A binder for this site has to satisfy a chemically mixed surface, where helices and loops set histidines, a tryptophan and small hydrophobic side chains among charges of both signs. The problem is to cover the nonpolar parts without stranding a polar group away from water or a partner.

The target was a HEAT repeat domain-containing protein from an unclassified Pseudomonas, possibly just one domain of it: MTSNLEQKVTSAIHAFCEAAIEKGTFASPAKKDHQLHKIMSTAVNELRTFGSYGLSALKDIMQHESPYVRIWAATEMLTNGDETAKAVLISLAAEEGLLGASAKAVLNEHVKGRLRSPFSVSKT

The starting binder was a nanobody, numbered here sequentially rather than by an antibody scheme: QVQLQESGGGLVQAGGSLRLSCAASGSISSTDNMGWYRQAPGKQREFVAISVGETTNYAGSVKGRFTISRDNAKNTVYLQMNSLEPEDTAVYYCNVFQDYFNYWGQGTQVTVSA

Backbone model:
């Protein structure tokens, strides 16, 4: 019953995590950075079609070993009203460099009521 | 769409100074991230400095020596580099992070000789 759904969720999470890590690990040309972001957006949009099951999977990877995965998952979950994402972003904001600066920016936009999902719904 | 134009790179002796400039075209708000990254031969591109609104952040290796500043009226970000060291030798890239996308300039070479 759930094996097909579970497989689709696992595949989407895998694609999201791989793209997030590559996007953060290599300061790629703008074209590649945007392509990786599209992969992440496609994965998140697919997870949204699975309702709470898909969103629960995205929430779980806020604890991923890679901070590059954690920052994107936490940002998306914070825009969905999951306040537990705030603690993840606060921890990331303490790091030096781009990760810390980005997490701090996300928290600031959230406080100002201006934070938007990094993964907009595609209209096709 | 953001287009970036860097200038100010060059060759300088250790202990010297350079000032980099990066002009952005297109629509940039004061809350968009503008910053500097660098890439030395054989290394990954690394964070140097970032300006968001009134907040600045620096890599530990450059803190106290480099200063980022921003002229929002001109959509321009600057990097004042003082007390330069040979390990600062790299291609320096301007970056804008807007709506979760990165935009990069072509880079400007900074070479610091011993």
């Amino acid at each position: 019953m759930t094996s097909n759904l579970e497989q689709k969720v696992t595949s989407a999470i895998h694609a999201f995590c791989e793209a997030a890590i590559e996007k953060g690990t290599f300061a790629s040309p703008a074209k590649k950075d945007h392509q990786l972001h599209k992969i992440m957006s496609t994965a998140v949009n697919e997870l949204r079609t699975f309702g709470s099951y898909g969103l629960s999977a995205l929430k779980d990877i806020m604890q991923h070993e890679s901070p590059y995965v954690r920052i994107w998952a936490a940002t998306e979950m914070l825009t969905n009203g999951d306040e537990t994402a705030k603690a993840v972003l606060i921890s990331l904001a303490a790091e030096e460099g781009l990760l810390g600066a980005s997490a701090k920016a996300v928290l600031n936009e959230h406080v100002k009521g201006r934070l938007r999902s990094p993964f907009s719904v595609s209209k096709t | 769409q953001v287009q970036l134009q860097e200038s100010g790179g060059g060759l300088v002796q250790a202990g010297g100074s350079l000032r980099l400039s990066c002009a952005a075209s297109g629509s940039i708000s004061s809350t968009d991230n503008m910053g500097w990254y660098r890439q030395a031969p054989g290394k990954q591109r690394e964070f140097v400095a970032i300006s968001v609104g009134e907040t600045t952040n620096y890599a530990g290796s450059v803190k106290g020596r480099f200063t980022i500043s921003r002229d929002n009226a001109k959509n321009t970000v600057y990097l004042q580099m003082n007390s330069l060291e040979p390990e600062d030798t790299a291609v320096y890239y301007c970056n804008v992070f807007q709506d979760y996308f990165n935009y990069w300039g072509q880079g400007t070479q900074v070479t610091v000789s011993a």

All structures and effects on binding described here were computed, and none was measured in a laboratory. Each round mutated the binder and was judged against the reference, the best design up to that point.

Round 1 tested Tyr100Arg in CDR3. The tyrosine lay against the target's Trp72, Thr75, Ser117 and Pro118 and hydrogen-bonded to the Arg116 backbone. Predicted affinity fell sharply. No reliable binding pose emerged, perhaps because a positive charge suited this partly nonpolar patch poorly.

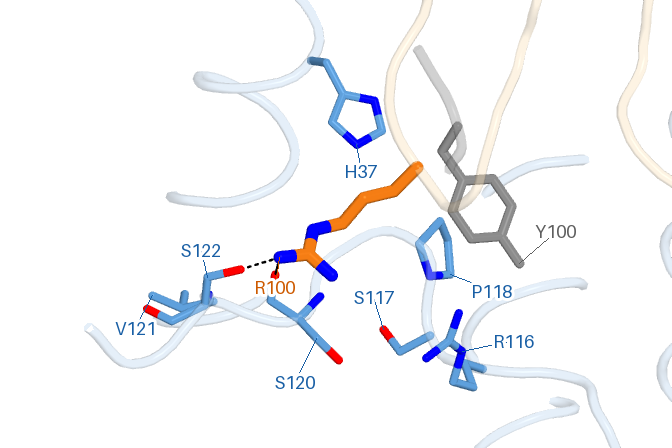
Tyr100Arg near target His37, Arg116, Ser117 and Pro118, with the old side chain gray, the new one orange and target residues blue. These views use one predicted model apiece and draw its polar contacts as dashes; the discussion ignores those that don't recur across predictions.

Round 2 made Phe101Leu, where the CDR3 phenylalanine rested on target His34 and His37. The mutant was predicted to bind far better and became the reference. Leucine kept both contacts, while binder Ile50 lost touch with target Ala101. The contacts did not explain the gain, though a smaller, flexible hydrophobe may have fitted the histidines more comfortably.

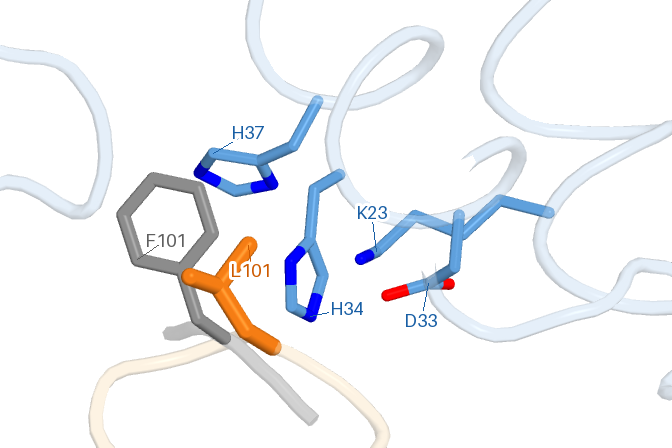
Phe101Leu beside target Lys23, Asp33, His34 and His37.

Round 3 combined Asn57Ser in CDR2 with Phe97Glu and Tyr103Phe in CDR3. On the target, Asn57 had grazed Glu96 and Gly97, Phe97 had touched Trp72 and Leu98, and Tyr103 had met His34. Predicted affinity increased, and all three were carried forward. Ser57 brushed target Gly97 and Ala101, Glu97 had no lasting partner, and Phe103 stayed on His34. The binder shifted, bringing framework Tyr37, Gln44 and Phe47 onto target Ala27, Phe26 and Leu98, respectively. That repositioning may have helped, but no single mutation could be credited.

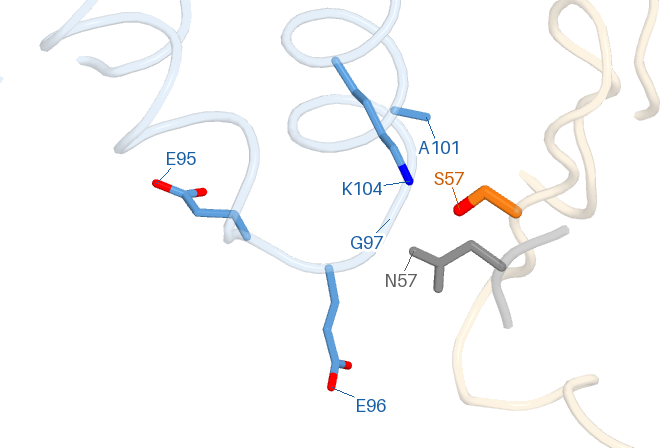
Asn57Ser near target Glu96, Gly97 and Ala101.

Round 4 tried Tyr100Arg on this reference, in which the tyrosine touched target Trp72 and Pro118 and hydrogen-bonded to the Arg116 backbone and, through its own backbone, to Lys23. The change was predicted to be severely damaging. Again no dependable pose was found, suggesting that the mismatch was local to this position.

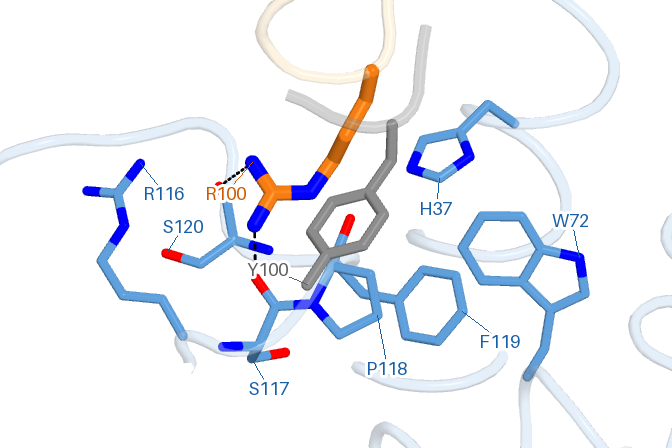
Tyr100Arg among target His37, Trp72, Arg116 and Pro118.

In round 5, Leu101Arg replaced the leucine lying on target His34 and His37. This design was predicted to bind worse. Arginine still reached both histidines, so the likely cost lay in putting a long, charged side chain where a nonpolar one had been.

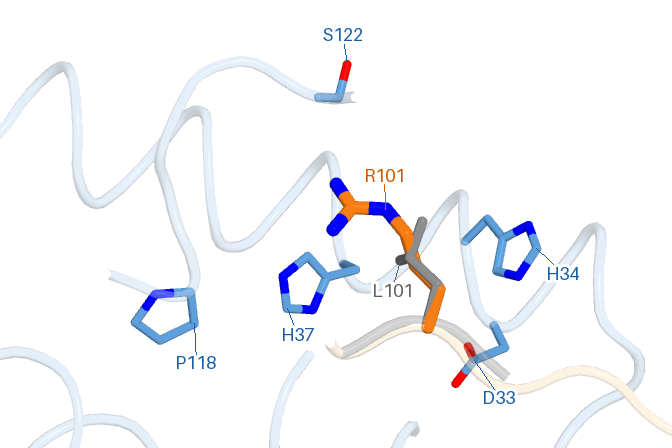
Leu101Arg with target Asp33, His34 and His37.

Round 6 brought together Tyr100Leu, Asn102Ala and Phe103Met. Tyr100 had the contacts described in round 4, and Phe103 touched target His34. Asn102 lay against and hydrogen-bonded to target Asp33, while its backbone bonded to Asp33 and His34. Predicted affinity dropped steeply. The model could not place the binder with confidence. Losing two rings and a polar side chain may have unseated CDR3, but their separate costs were unknown.

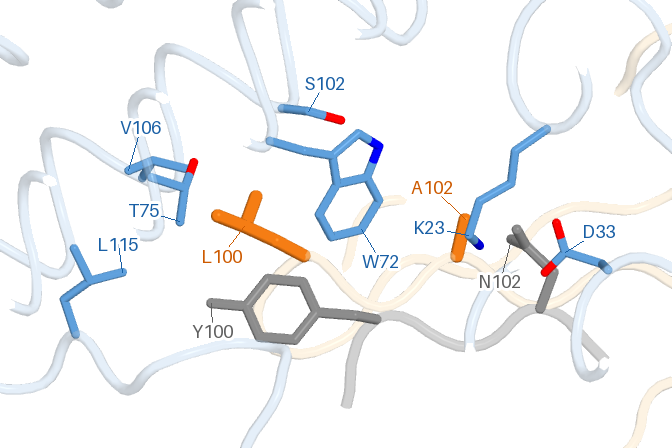
Tyr100Leu and Asn102Ala with target Lys23, Asp33, Trp72 and Thr75.

Round 7 combined Ser57Tyr, Tyr100Ala and Leu101Arg. The serine had only skimmed target Gly97 and Ala101, the tyrosine had spanned Trp72 and Pro118, and the leucine had covered the two histidines. The trio was predicted to bind far worse, and it yielded no trustworthy pose. Leu101Arg had been unfavorable alone, and the other two probably added to the damage in unknown shares.

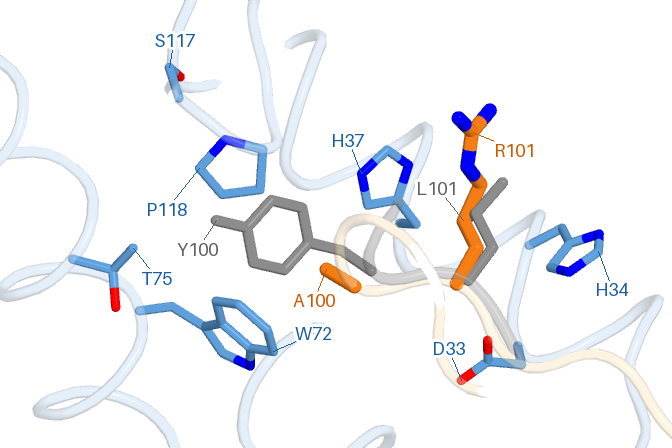
Tyr100Ala and Leu101Arg near target His34, His37, Trp72 and Pro118.

Round 8 introduced Phe103Asp at the ring resting on target His34. Predicted affinity decreased. Aspartate hydrogen-bonded to His34 and touched Ala30, but the binder moved, exchanging the framework contacts gained in round 3 for others. A new hydrogen bond apparently did not repay the loss of aromatic packing and the cost of stripping water from a carboxylate.

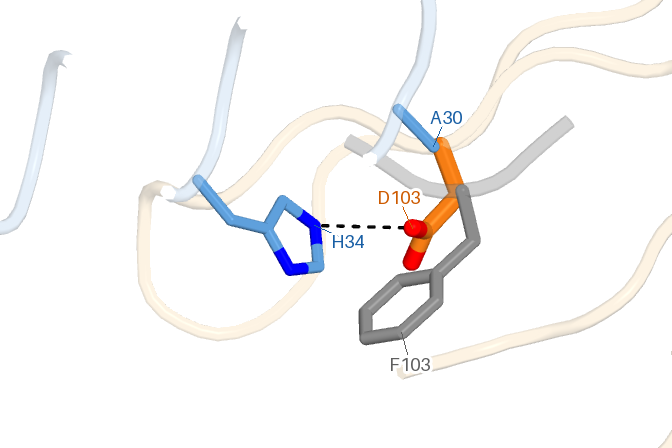
Phe103Asp beside target Ala30 and His34.

In round 9, Tyr100Phe removed only the hydroxyl from the residue that touched target Trp72 and Pro118 and bonded to Lys23 and Arg116. The mutation was predicted to be damaging. The packing and the Lys23 bond survived, but the bond to the Arg116 backbone vanished, suggesting that a ring here was better with its polar tip.

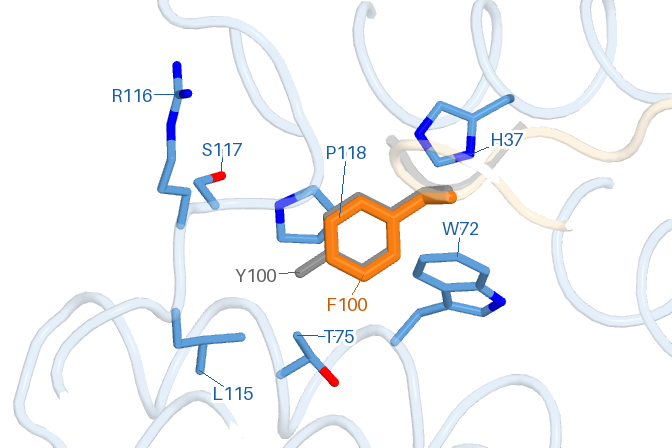
Tyr100Phe among target Trp72, Thr75, Arg116 and Pro118.

Round 10 made Thr55Ile in CDR2, where threonine scarcely reached target Lys104. This was predicted to be advantageous and gave the next reference. Isoleucine settled against target Ala101 and Lys104. A lysine's stem is hydrocarbon, so the larger nonpolar side chain probably covered more of this helix face.

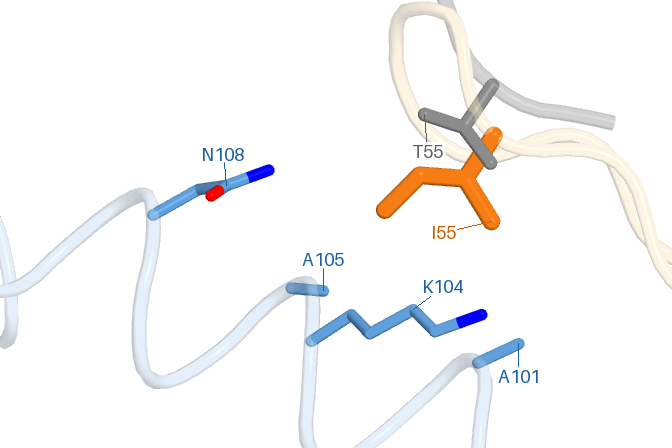
Thr55Ile against target Ala101, Lys104, Ala105 and Asn108.

Round 11 shortened the side chain on target His34 and His37 with Leu101Val. The variant was predicted to bind worse. Valine touched Ala30 and His34 but not His37, and the pose shifted, rearranging the CDR2 contacts and breaking a hydrogen bond from binder Ser57 to the target's Gly97 backbone. Valine seemed too short to span both histidines.

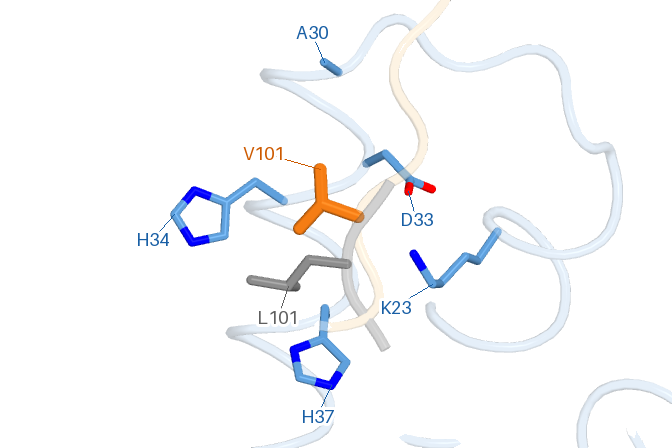
Leu101Val near target Ala30, His34 and His37.

Round 12 tested Ile50Tyr in CDR2, at a residue now in contact with target Leu98. Predicted affinity went down. Tyrosine kept that contact, and binder Tyr100 gained one with target His37, so the contacts offered no clear explanation. The ring may have been too bulky.

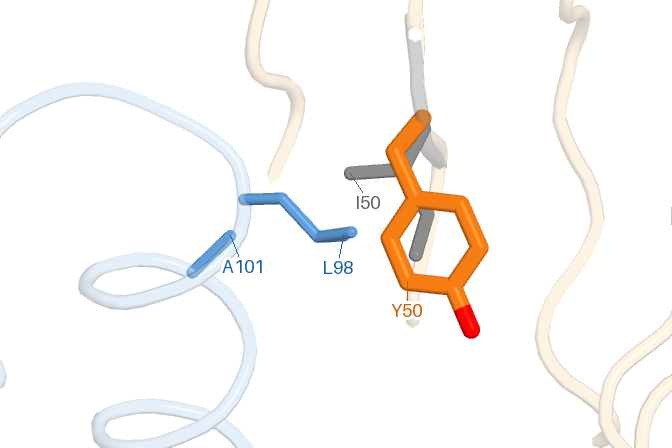
Ile50Tyr beside target Leu98 and Ala101.

Round 13 made Asn102Lys, replacing the amide that hydrogen-bonded to target Asp33. The design was predicted to bind better and took over as the reference. Lysine kept the backbone bonds to Asp33 and His34 and formed a salt bridge with Asp33, which presumably outweighed repulsion from nearby target Lys23. Binder Thr31, Ile55 and Tyr100 also gained contacts with target Glu109, Ala105 and His37, respectively.

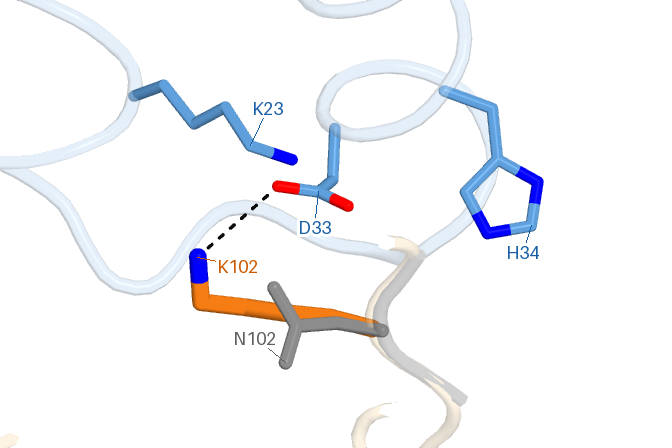
Asn102Lys with target Lys23, Asp33 and His34.

In round 14, Tyr58Ser removed a CDR2 ring that only grazed target Gly97. Predicted affinity was essentially unchanged, and the reference stood. Serine made the same faint contact, although binder Thr31 lost target Glu109. The ring evidently contributed little at the interface.

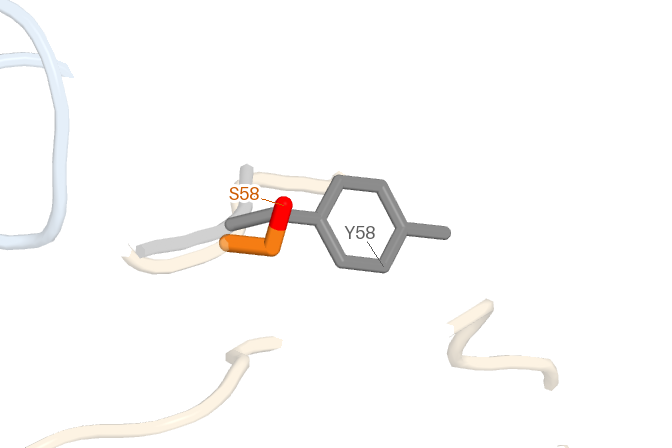
Tyr58Ser, with no target residue close enough to be drawn.

Round 15 tried Tyr100Ser. The tyrosine now touched target His37, Trp72 and Pro118 and still bonded to Lys23 and Arg116. The mutation was predicted to be tolerated, without a gain, and was not kept. Serine held His37, Trp72 and the Lys23 bond but lost Pro118 and Arg116. Neither the ring nor the Arg116 bond was therefore indispensable in this design. The contacts did not explain why serine fared better than phenylalanine had, although serine shares tyrosine's neutral hydroxyl and the reference had changed in between.

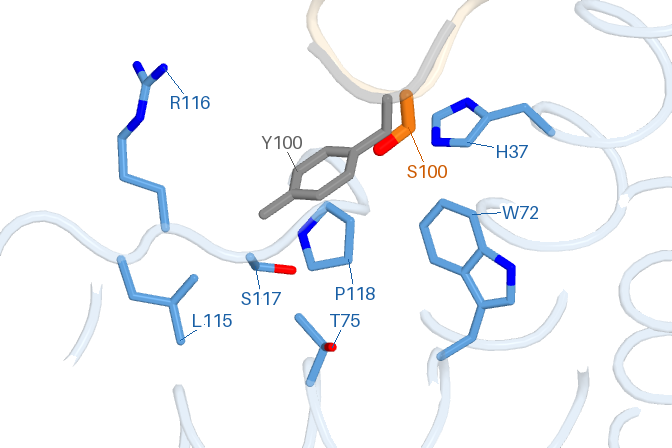
Tyr100Ser among target His37, Trp72, Arg116 and Pro118.

Round 16 combined Glu54Gly, Ser57Gly and Phe103Tyr. Glu54, in CDR2, had no persistent partner, Ser57 touched target Gly97 and bonded to its backbone, and Phe103 lay on target His34. The set was predicted to bind about as well as the reference, which was retained. Gly54 stayed out of contact, Gly57 lost the hydrogen bond, and Tyr103 kept His34. Either each change mattered little or their effects cancelled.

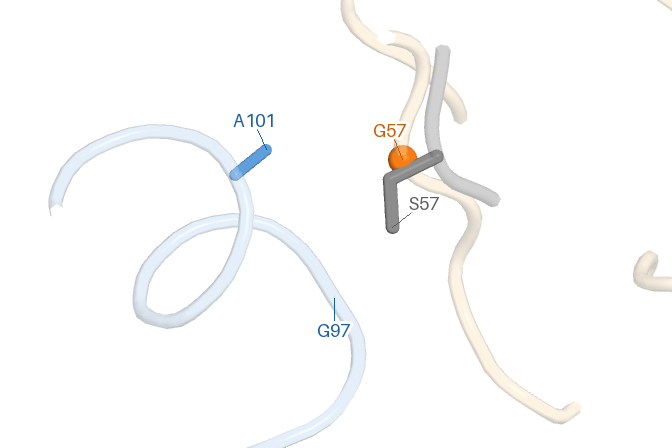
Ser57Gly near target Gly97 and Ala101.

Round 17 placed Tyr100Asp at the position touching target His37, Trp72 and Pro118 and bonding to Lys23 and Arg116. Predicted affinity decreased greatly. Aspartate preserved all those contacts, yet neighboring binder Asp99 lost its salt bridge with target Arg116. Partly burying a charge beside another acid was probably costly, a reminder that the same contacts can hide very different chemistry.

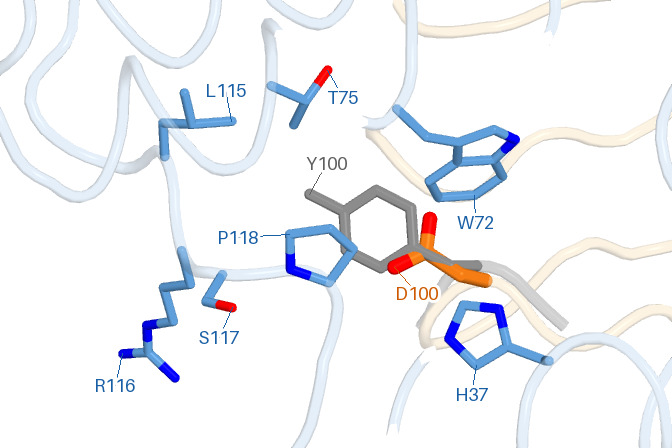
Tyr100Asp among target His37, Trp72, Arg116 and Pro118.

The best design overall came from round 13 and carried Thr55Ile, Asn57Ser, Phe97Glu, Phe101Leu, Asn102Lys and Tyr103Phe. Its interface was modelled with confidence, and it was predicted to bind far better than the start.

Its sequence was: QVQLQESGGGLVQAGGSLRLSCAASGSISSTDNMGWYRQAPGKQREFVAISVGEITSYAGSVKGRFTISRDNAKNTVYLQMNSLEPEDTAVYYCNVEQDYLKFWGQGTQVTVSA

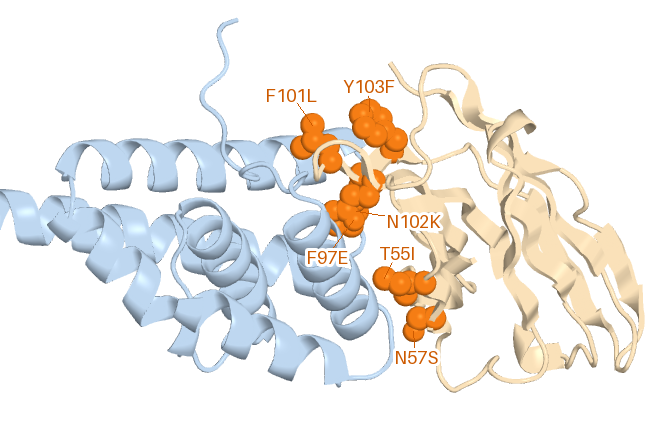
The whole final complex, with the target pale blue, the binder pale orange and side chains that differ from the start as orange spheres.

For this target, the predictions favored an interface centered on binder positions 100 to 103. Position 100, by target Trp72, did best with tyrosine, with serine tolerated. Position 101 favored leucine across target His34 and His37, position 102 a lysine paired with target Asp33, and position 103 an aromatic ring on His34. In CDR2, isoleucine was preferred at 55, against the target helix from Ala101 to Ala105, and at 50, against target Leu98. Framework residues, including Trp104, covered the target from Phe26 to Ala30, while binder positions 54, 57 and 58 appeared more permissive.

The predictions argued against either charge or a bare phenyl ring at 100, phenylalanine, valine or arginine at 101, aspartate at 103 and tyrosine at 50. A new charge was most clearly favored where an opposite charge on the target lay ready to pair with it.